The target is GTP cyclohydrolase from Lactobacillaceae.

Target sequence: MFENNRNRFATYGVIAQIPGELIDQVWSIIDNNLQGIFPLGQTLAFQLTNHNGTISYDYIQDNDVVASFDTDFPSDPGYPDLLLAYDDGENQTILLPDEANNN

Starting nanobody, numbered sequentially along the chain: QVQLVESGGGLVRPGGSLRLSCAASGSLSGMEIVGWYRQAPGKQRELVARIITEVNTKYADSVKGRFTISRDNAKNAVYLQMNSLKPEDTAVYYCNALDLSPPLRRYWGQGTQVTVSS

In silico complex, binder last:
Amino acid sequence: MFENNRNRFATYGVIAQIPGELIDQVWSIIDNNLQGIFPLGQTLAFQLTNHNGTISYDYIQDNDVVASFDTDFPSDPGYPDLLLAYDDGENQTILLPDEANNN
Amino acid sequence: QVQLVESGGGLVRPGGSLRLSCAASGSLSGMEIVGWYRQAPGKQRELVARIITEVNTKYADSVKGRFTISRDNAKNAVYLQMNSLKPEDTAVYYCNALDLSPPLRRYWGQGTQVTVSS
């Protein structure tokens, strides 16, 4: 999952809340740091933390943080605390948890 | 399929406490975001608290310091401890689970009434 040969999107809610550079960092982490190292399912979860004034992405697998990735990007209290990446087999999308479908 | 069952609602005086419980019937994948939402009459449903790991939590500003969400994976249950209750906390409280396994399904409970009144 998450092969970089599919269309990649971010939802309106994600684009409205975080800069494009931080969205690009999620894709960079997937492509360069997770692919081939972790078994990637269809949903990936990333928590955003303030690490000494900059954003770190914590990759969550099996209810644990299994890897953390510092960025150079400044933190902002308006940023979401959690992003999901979802691969439906055709499209790959970064979304907020509240944007997932209701049953 | 999964059904969520809330319990622990009721009538309480201002300053009192309640503990809400959410139990899942059925098989969740073990990786899910579980939360509590509330809806007062005439208002939109709003997030109160959510949890994804034992330590990744989020709270609405209006409940920070008064409410605590917690998770017991052995019992497959999520709790909301509500302290220092105010009349403004009066609402129907809904448990919600987002199962992170495909197809990314979200489940709602039927709700439990919390009434804070003198």

All structures and outcomes here are computed rather than measured, with each effect on binding predicted from a modelled interface.

## Round 1: L104->S

The L104->S variant is predicted to bind the target far worse than the starting design, which remains the baseline. In the binder's CDR3, L104 rests against target T43, Y86 and A100, whereas the serine variant cannot be placed reliably on the target. A small polar side chain probably cannot replace the nonpolar surface that leucine buries here.

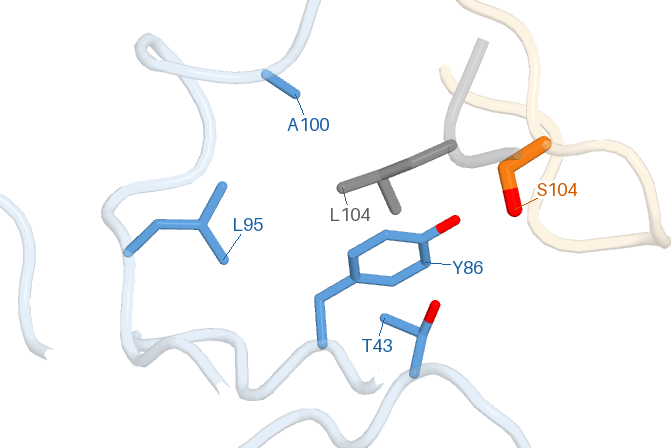
L104->S laid onto the earlier pose, with the old side chain gray, the new one orange, and target T43, Y86, L95 and A100 blue. Throughout, dashed lines are the polar contacts of just the one model drawn; the text counts only contacts that most of the models share.

## Round 2: G30->F

G30->F, applied to CDR1, yields a predicted binder about equivalent to the baseline and is not kept. The glycine backbone hydrogen-bonds to target N63. Phenylalanine loses this bond and finds no lasting partner for its ring, though new contacts elsewhere, including binder L98 and L104 against target L84, may compensate.

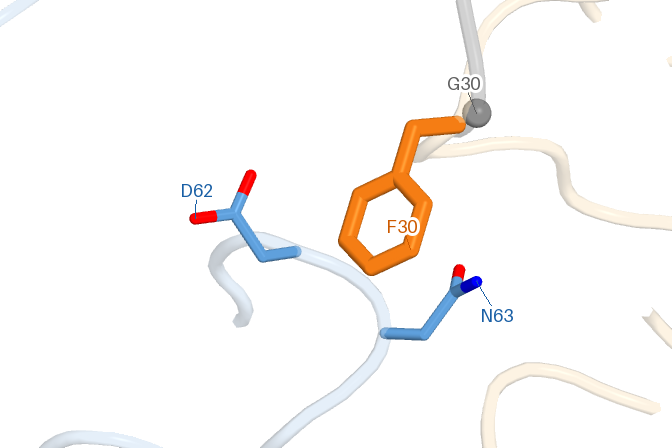
G30->F beside target D62 and N63.

## Round 3: I33->T

The predicted effect of I33->T on binding, judged against the baseline, is a reduction. In CDR1, I33 lies against target L82 and P97, while threonine only grazes L82. Binder M31 and T53 also lose contact with target I60. The smaller, more polar residue seems to cover this hydrophobic patch poorly, and isoleucine stays.

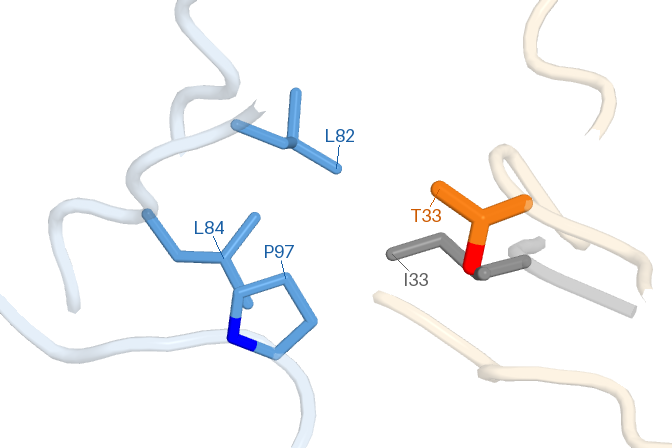
I33->T with target L82, L84 and P97.

## Round 4: I33->F

The I33->F variant's modelled affinity is lower than the baseline's, so isoleucine again stays. The ring retains target L82 and reaches A45 but gives up P97, and binder M31 and T53 again leave target I60. Together with the threonine result, this suggests that the site selects for shape as well as hydrophobicity.

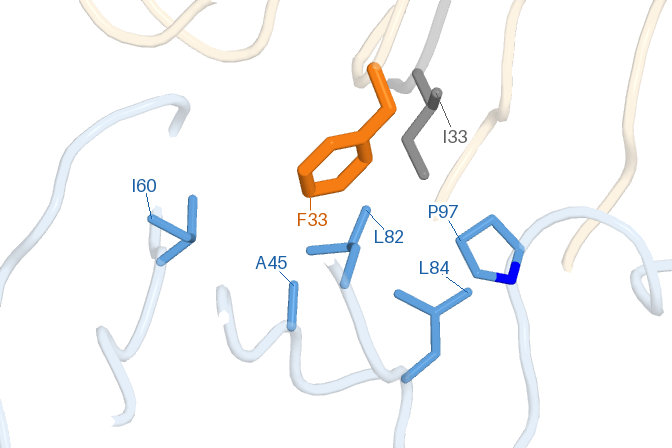
I33->F with target A45, I60, L82, L84 and P97.

## Round 5: T53->G

The T53->G variant is predicted to bind better and becomes the baseline. In CDR2, T53 sits against target I60 and N63, whereas glycine only brushes N63. Elsewhere, binder I52 gains contact with target N63, binder R50 hydrogen-bonds to target Q47, and binder R106 forms a salt bridge with target D98. Removing the side chain may provide room or backbone freedom that lets other residues settle more favorably.

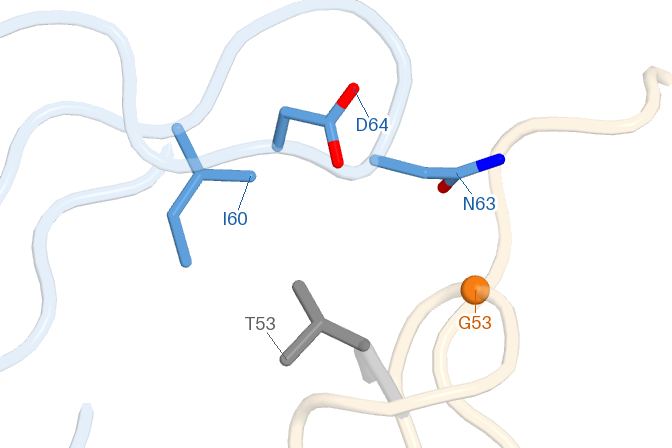
T53->G beside target I60, N63 and D64.

## Round 6: R50->S

Applied to the new baseline, R50->S yields a much looser predicted binder and is discarded. In CDR2, R50 forms a salt bridge with target D81 and a hydrogen bond with Q47. Serine keeps no consistent contact, presumably because it has neither the reach nor the positive charge to engage these partners.

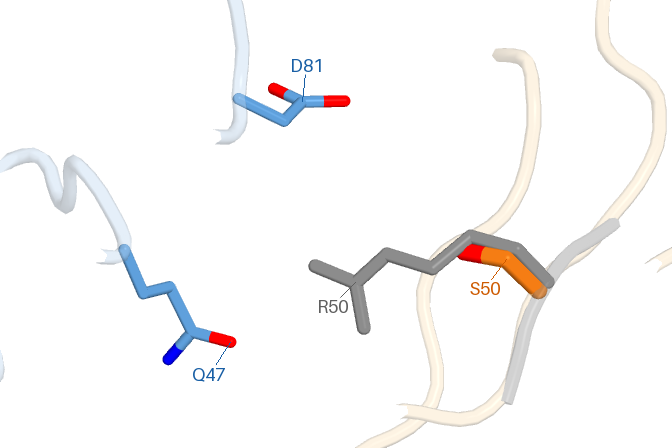
R50->S with target Q47 and D81.

## Round 7: R106->K

The computed effect of R106->K on binding is an improvement, and the mutation joins T53->G in the baseline. The CDR3 arginine makes a salt bridge with target D98 and hydrogen-bonds to the backbone of P97, N101 and N103. Lysine keeps the N101 backbone pairing, bonds to the D98 backbone and lies along D98, A100 and N102.

Its slimmer tip may suit this end of the target while preserving the charge. The gain could also arise in CDR1, where binder E32 now engages target N63 and binder I33 reaches target I60.

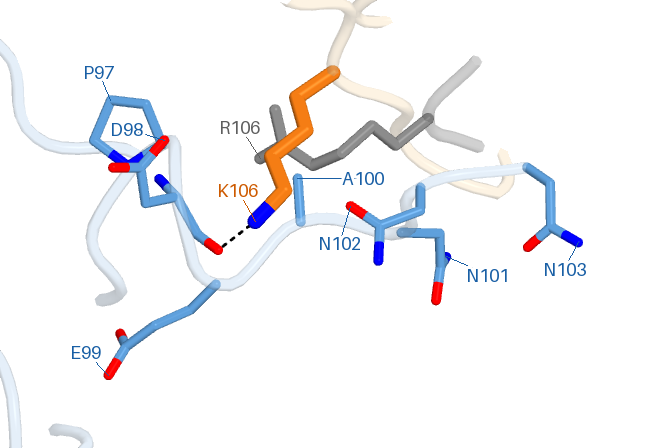
R106->K along target residues P97 to N103.

## Round 8: L100->I

The L100->I variant's predicted affinity is far lower than the baseline's, and leucine is retained. Both CDR3 residues touch target T43 and hydrogen-bond to it through their backbone, so the local contacts do not explain the loss. Branching nearer the backbone might disturb the wider fit, since binder E32 loses its bond to target N63 and binder I33 leaves target I60.

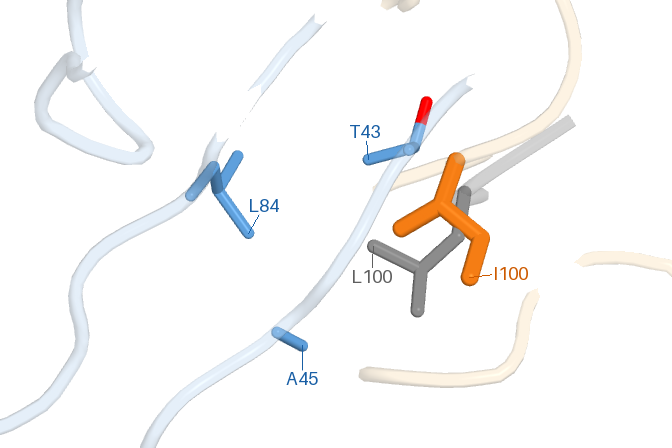
L100->I with target T43, A45 and L84.

## Round 9: E32->Y

The E32->Y variant is expected to bind worse and is dropped. In CDR1, E32 rests on target N63 and hydrogen-bonds to its backbone, while tyrosine makes only glancing contact with it. The bulky, rigid ring is probably less able than flexible glutamate to position a polar group against this loop.

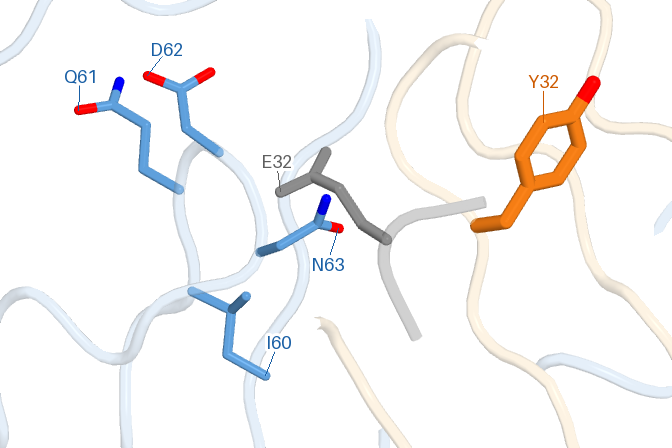
E32->Y beside target I60, Q61, D62 and N63.

## Round 10: N56->L

N56->L, applied to CDR2, yields a looser binder in the prediction and is not adopted. Asparagine hydrogen-bonds to target D64 and touches V65. Leucine contacts I60, D64 and V65 but cannot make the side-chain bond, and binder E32 disengages from target N63. Added nonpolar bulk appears to be a poor trade beside the acidic D64.

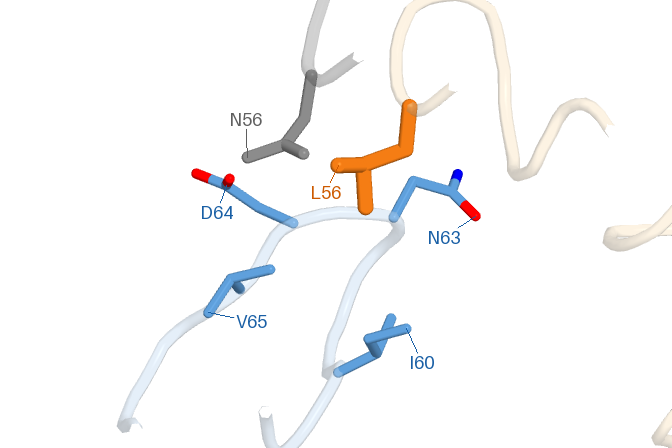
N56->L with target I60, N63, D64 and V65.

## Round 11: P103->F

Judged against the baseline, the predicted effect of P103->F is a large reduction in binding, so proline stays. The backbone of this CDR3 proline hydrogen-bonds to target N101, whereas phenylalanine only skims target N103. Binder L100 also loses its bond to target T43, and binder P102 leaves target Q42. Proline's rigidity likely holds the loop in a shape that supports these neighbors.

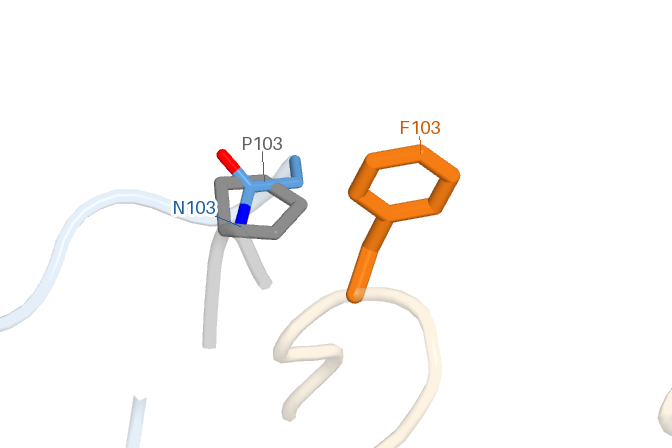
P103->F near target N103, with the old binder laid onto the new pose.

## Round 12: G53->L

The G53->L variant's computed affinity is much lower than the baseline's, and the mutation is discarded. Where glycine scarcely meets target N63, leucine presses against I60, N63 and D64. The binder shifts, separating its I33 from target I60 and its L47 from target D81. The added local contact seems to come at the expense of the overall fit.

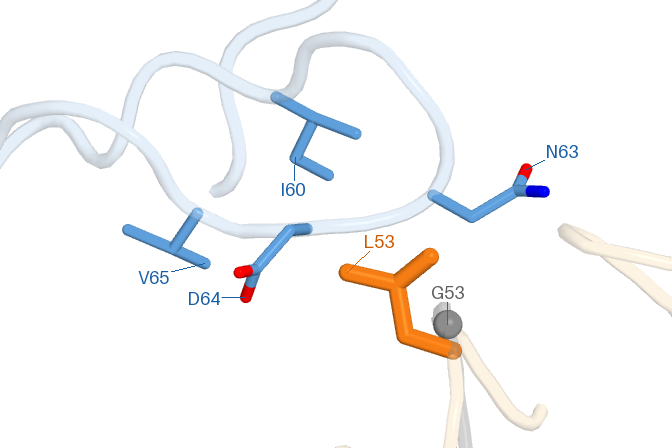
G53->L with target I60, N63, D64 and V65, the old binder laid onto the new pose.

## Round 13: G53->S

The G53->S variant is predicted to bind far worse, so glycine remains. Serine makes fuller contact with target N63, but the hydrogen bonds from binder E32 to that residue and from binder R50 to target Q47 disappear. Threonine, leucine and serine all trail glycine, suggesting that this turn needs either empty space or a backbone conformation that glycine adopts most easily.

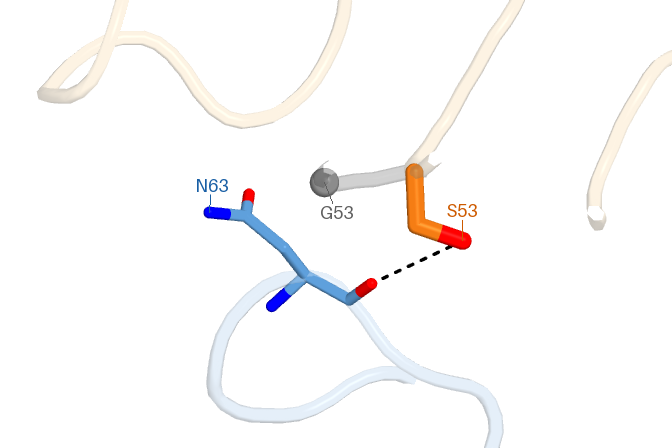
G53->S beside target N63.

## Round 14: R50->L

Applied to the baseline, R50->L yields a far looser predicted binder and is set aside. Leucine cannot reproduce arginine's bonds to target Q47 and D81, and no dependable binding arrangement emerges. With both serine and leucine faring poorly, the position appears to need a long, positively charged hydrogen-bond donor.

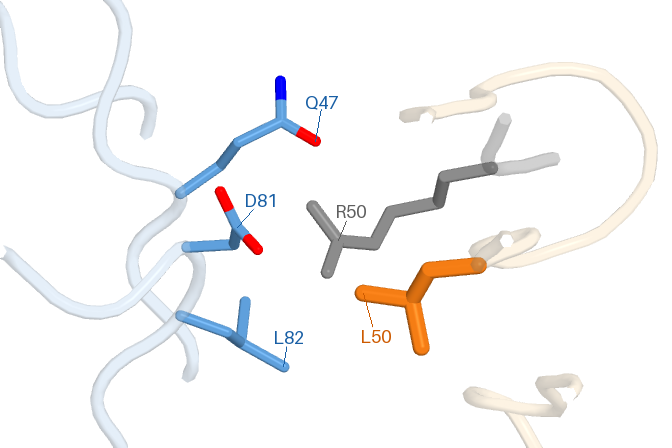
R50->L with target Q47, D81 and L82.

## Round 15: L98->D

The modelled effect of L98->D on binding is a large reduction, leaving the baseline unchanged. In CDR3, L98 lies against target P97, while the aspartate variant's placement is too uncertain to assign contacts. A carboxylate is probably costly to bury against proline, particularly on an already acidic target surface.

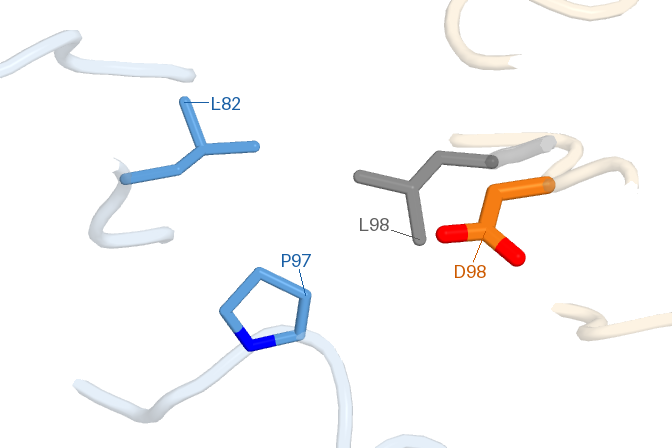
L98->D with target L82 and P97.

## Round 16: L104->I

The L104->I variant's predicted affinity is higher than the baseline's, and the mutation is carried forward. Isoleucine preserves leucine's contacts with target T43, L84, Y86 and A100 and its backbone bonds to N101, but no longer touches L95. Binder P102 gains contact with target Y86, while binder P103 loses its bond to target N101. Unlike serine, isoleucine keeps the site hydrophobic, and its shape may seat the loop better.

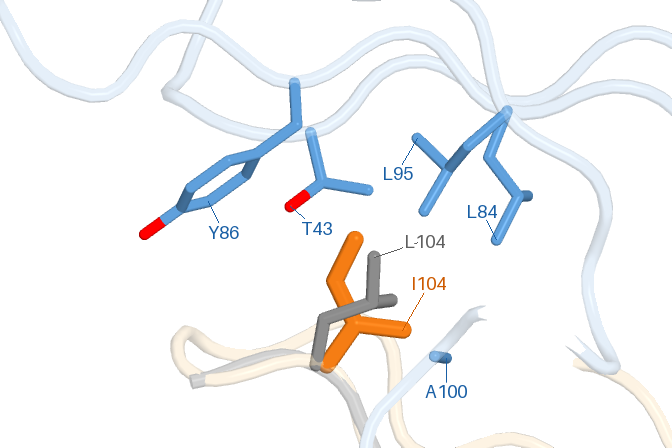
L104->I among target T43, L84, Y86, L95 and A100.

## Round 17: E54->G

The E54->G variant is predicted to bind about as well as the baseline and is not kept. Neither residue at this CDR2 position makes persistent contact with the target, which probably explains why losing the side chain and its charge matters little.

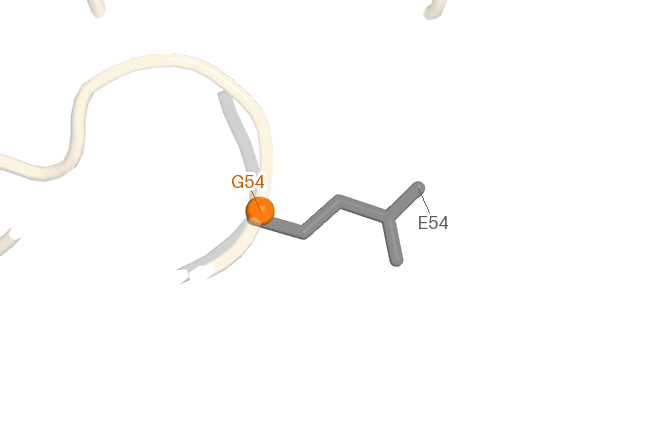
E54->G, with no target residue close enough to be drawn.

## Round 18: I52->L

I52->L, applied to CDR2, yields a much looser predicted binder, so isoleucine stays. I52 contacts target I60, N63 and D64, whereas leucine retains only I60. Binder E32 also loses its bonds to the backbone of target D62 and N63. Because these side chains are isomers, the loss points to branching geometry as the feature that matters against this loop.

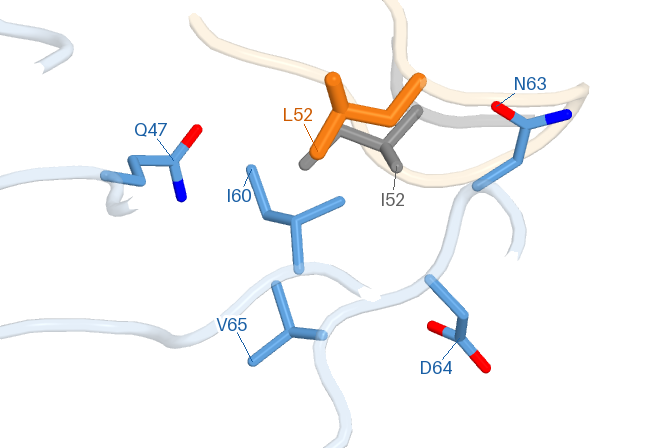
I52->L with target Q47, I60, N63, D64 and V65.

## Round 19: N56->S

The predicted effect of N56->S on binding is neutral, and the baseline keeps asparagine. Its hydrogen bond to target D64 and contact with V65 give way to faint contact with both. The bond therefore seems dispensable, and leucine's earlier penalty more likely reflects its nonpolar bulk.

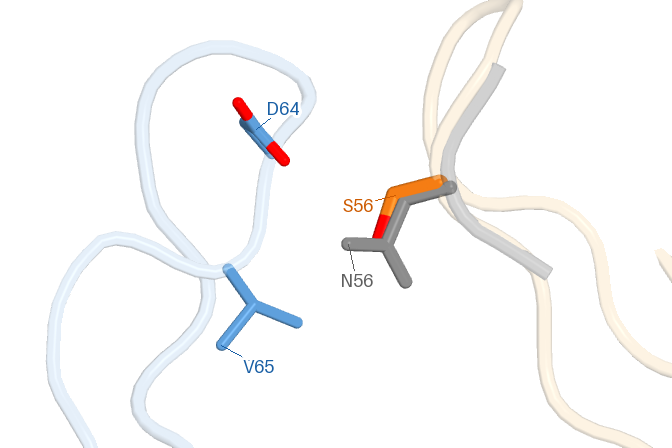
N56->S beside target D64 and V65.

## The resulting design and what the target favors

The best design carries T53->G, L104->I and R106->K. It is predicted to bind far better than the starting nanobody, and its interface is modelled with confidence.

Final sequence: QVQLVESGGGLVRPGGSLRLSCAASGSLSGMEIVGWYRQAPGKQRELVARIIGEVNTKYADSVKGRFTISRDNAKNAVYLQMNSLKPEDTAVYYCNALDLSPPIRKYWGQGTQVTVSS

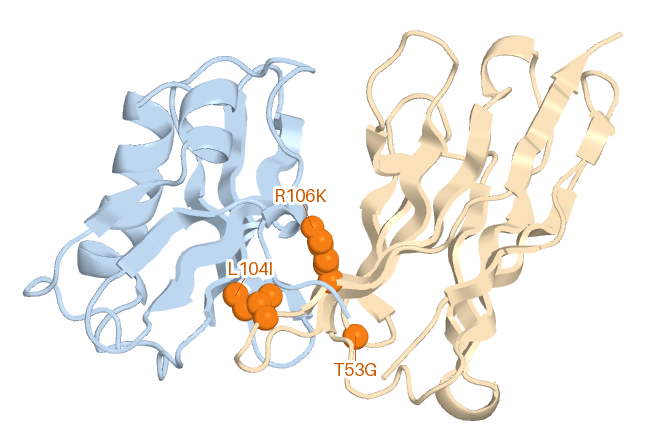
The whole final complex, with the target pale blue, the binder pale orange and the side chains that differ from the start as orange spheres.

In the binder's CDR1 and CDR2, the predictions favor arginine at 50 to pair with target D81 and Q47, and isoleucine at 33 to cover target I60 and L82. The target loop around N63 is best met by glutamate at binder position 32, isoleucine at 52 and glycine at 53. Either asparagine or serine serves at 56, and positions 30 and 54 tolerate the substitutions tried.

In CDR3, they favor leucine at 98 against target P97, leucine at 100 against target T43, and isoleucine at 104 on the patch formed by target T43, L84, Y86 and A100. Proline at binder position 103 appears to shape this loop, and lysine is preferred to arginine at 106, alongside target D98 to N102.

The predictions disfavor removing the binder's charge at 50, placing small polar or charged residues at 33, 98 or 104, adding aromatic rings at 32, 33 or 103, putting leucine at 56, or adding a side chain at 53. They also argue against treating leucine and isoleucine as interchangeable, since positions 52, 100 and 104 each prefer a particular isomer.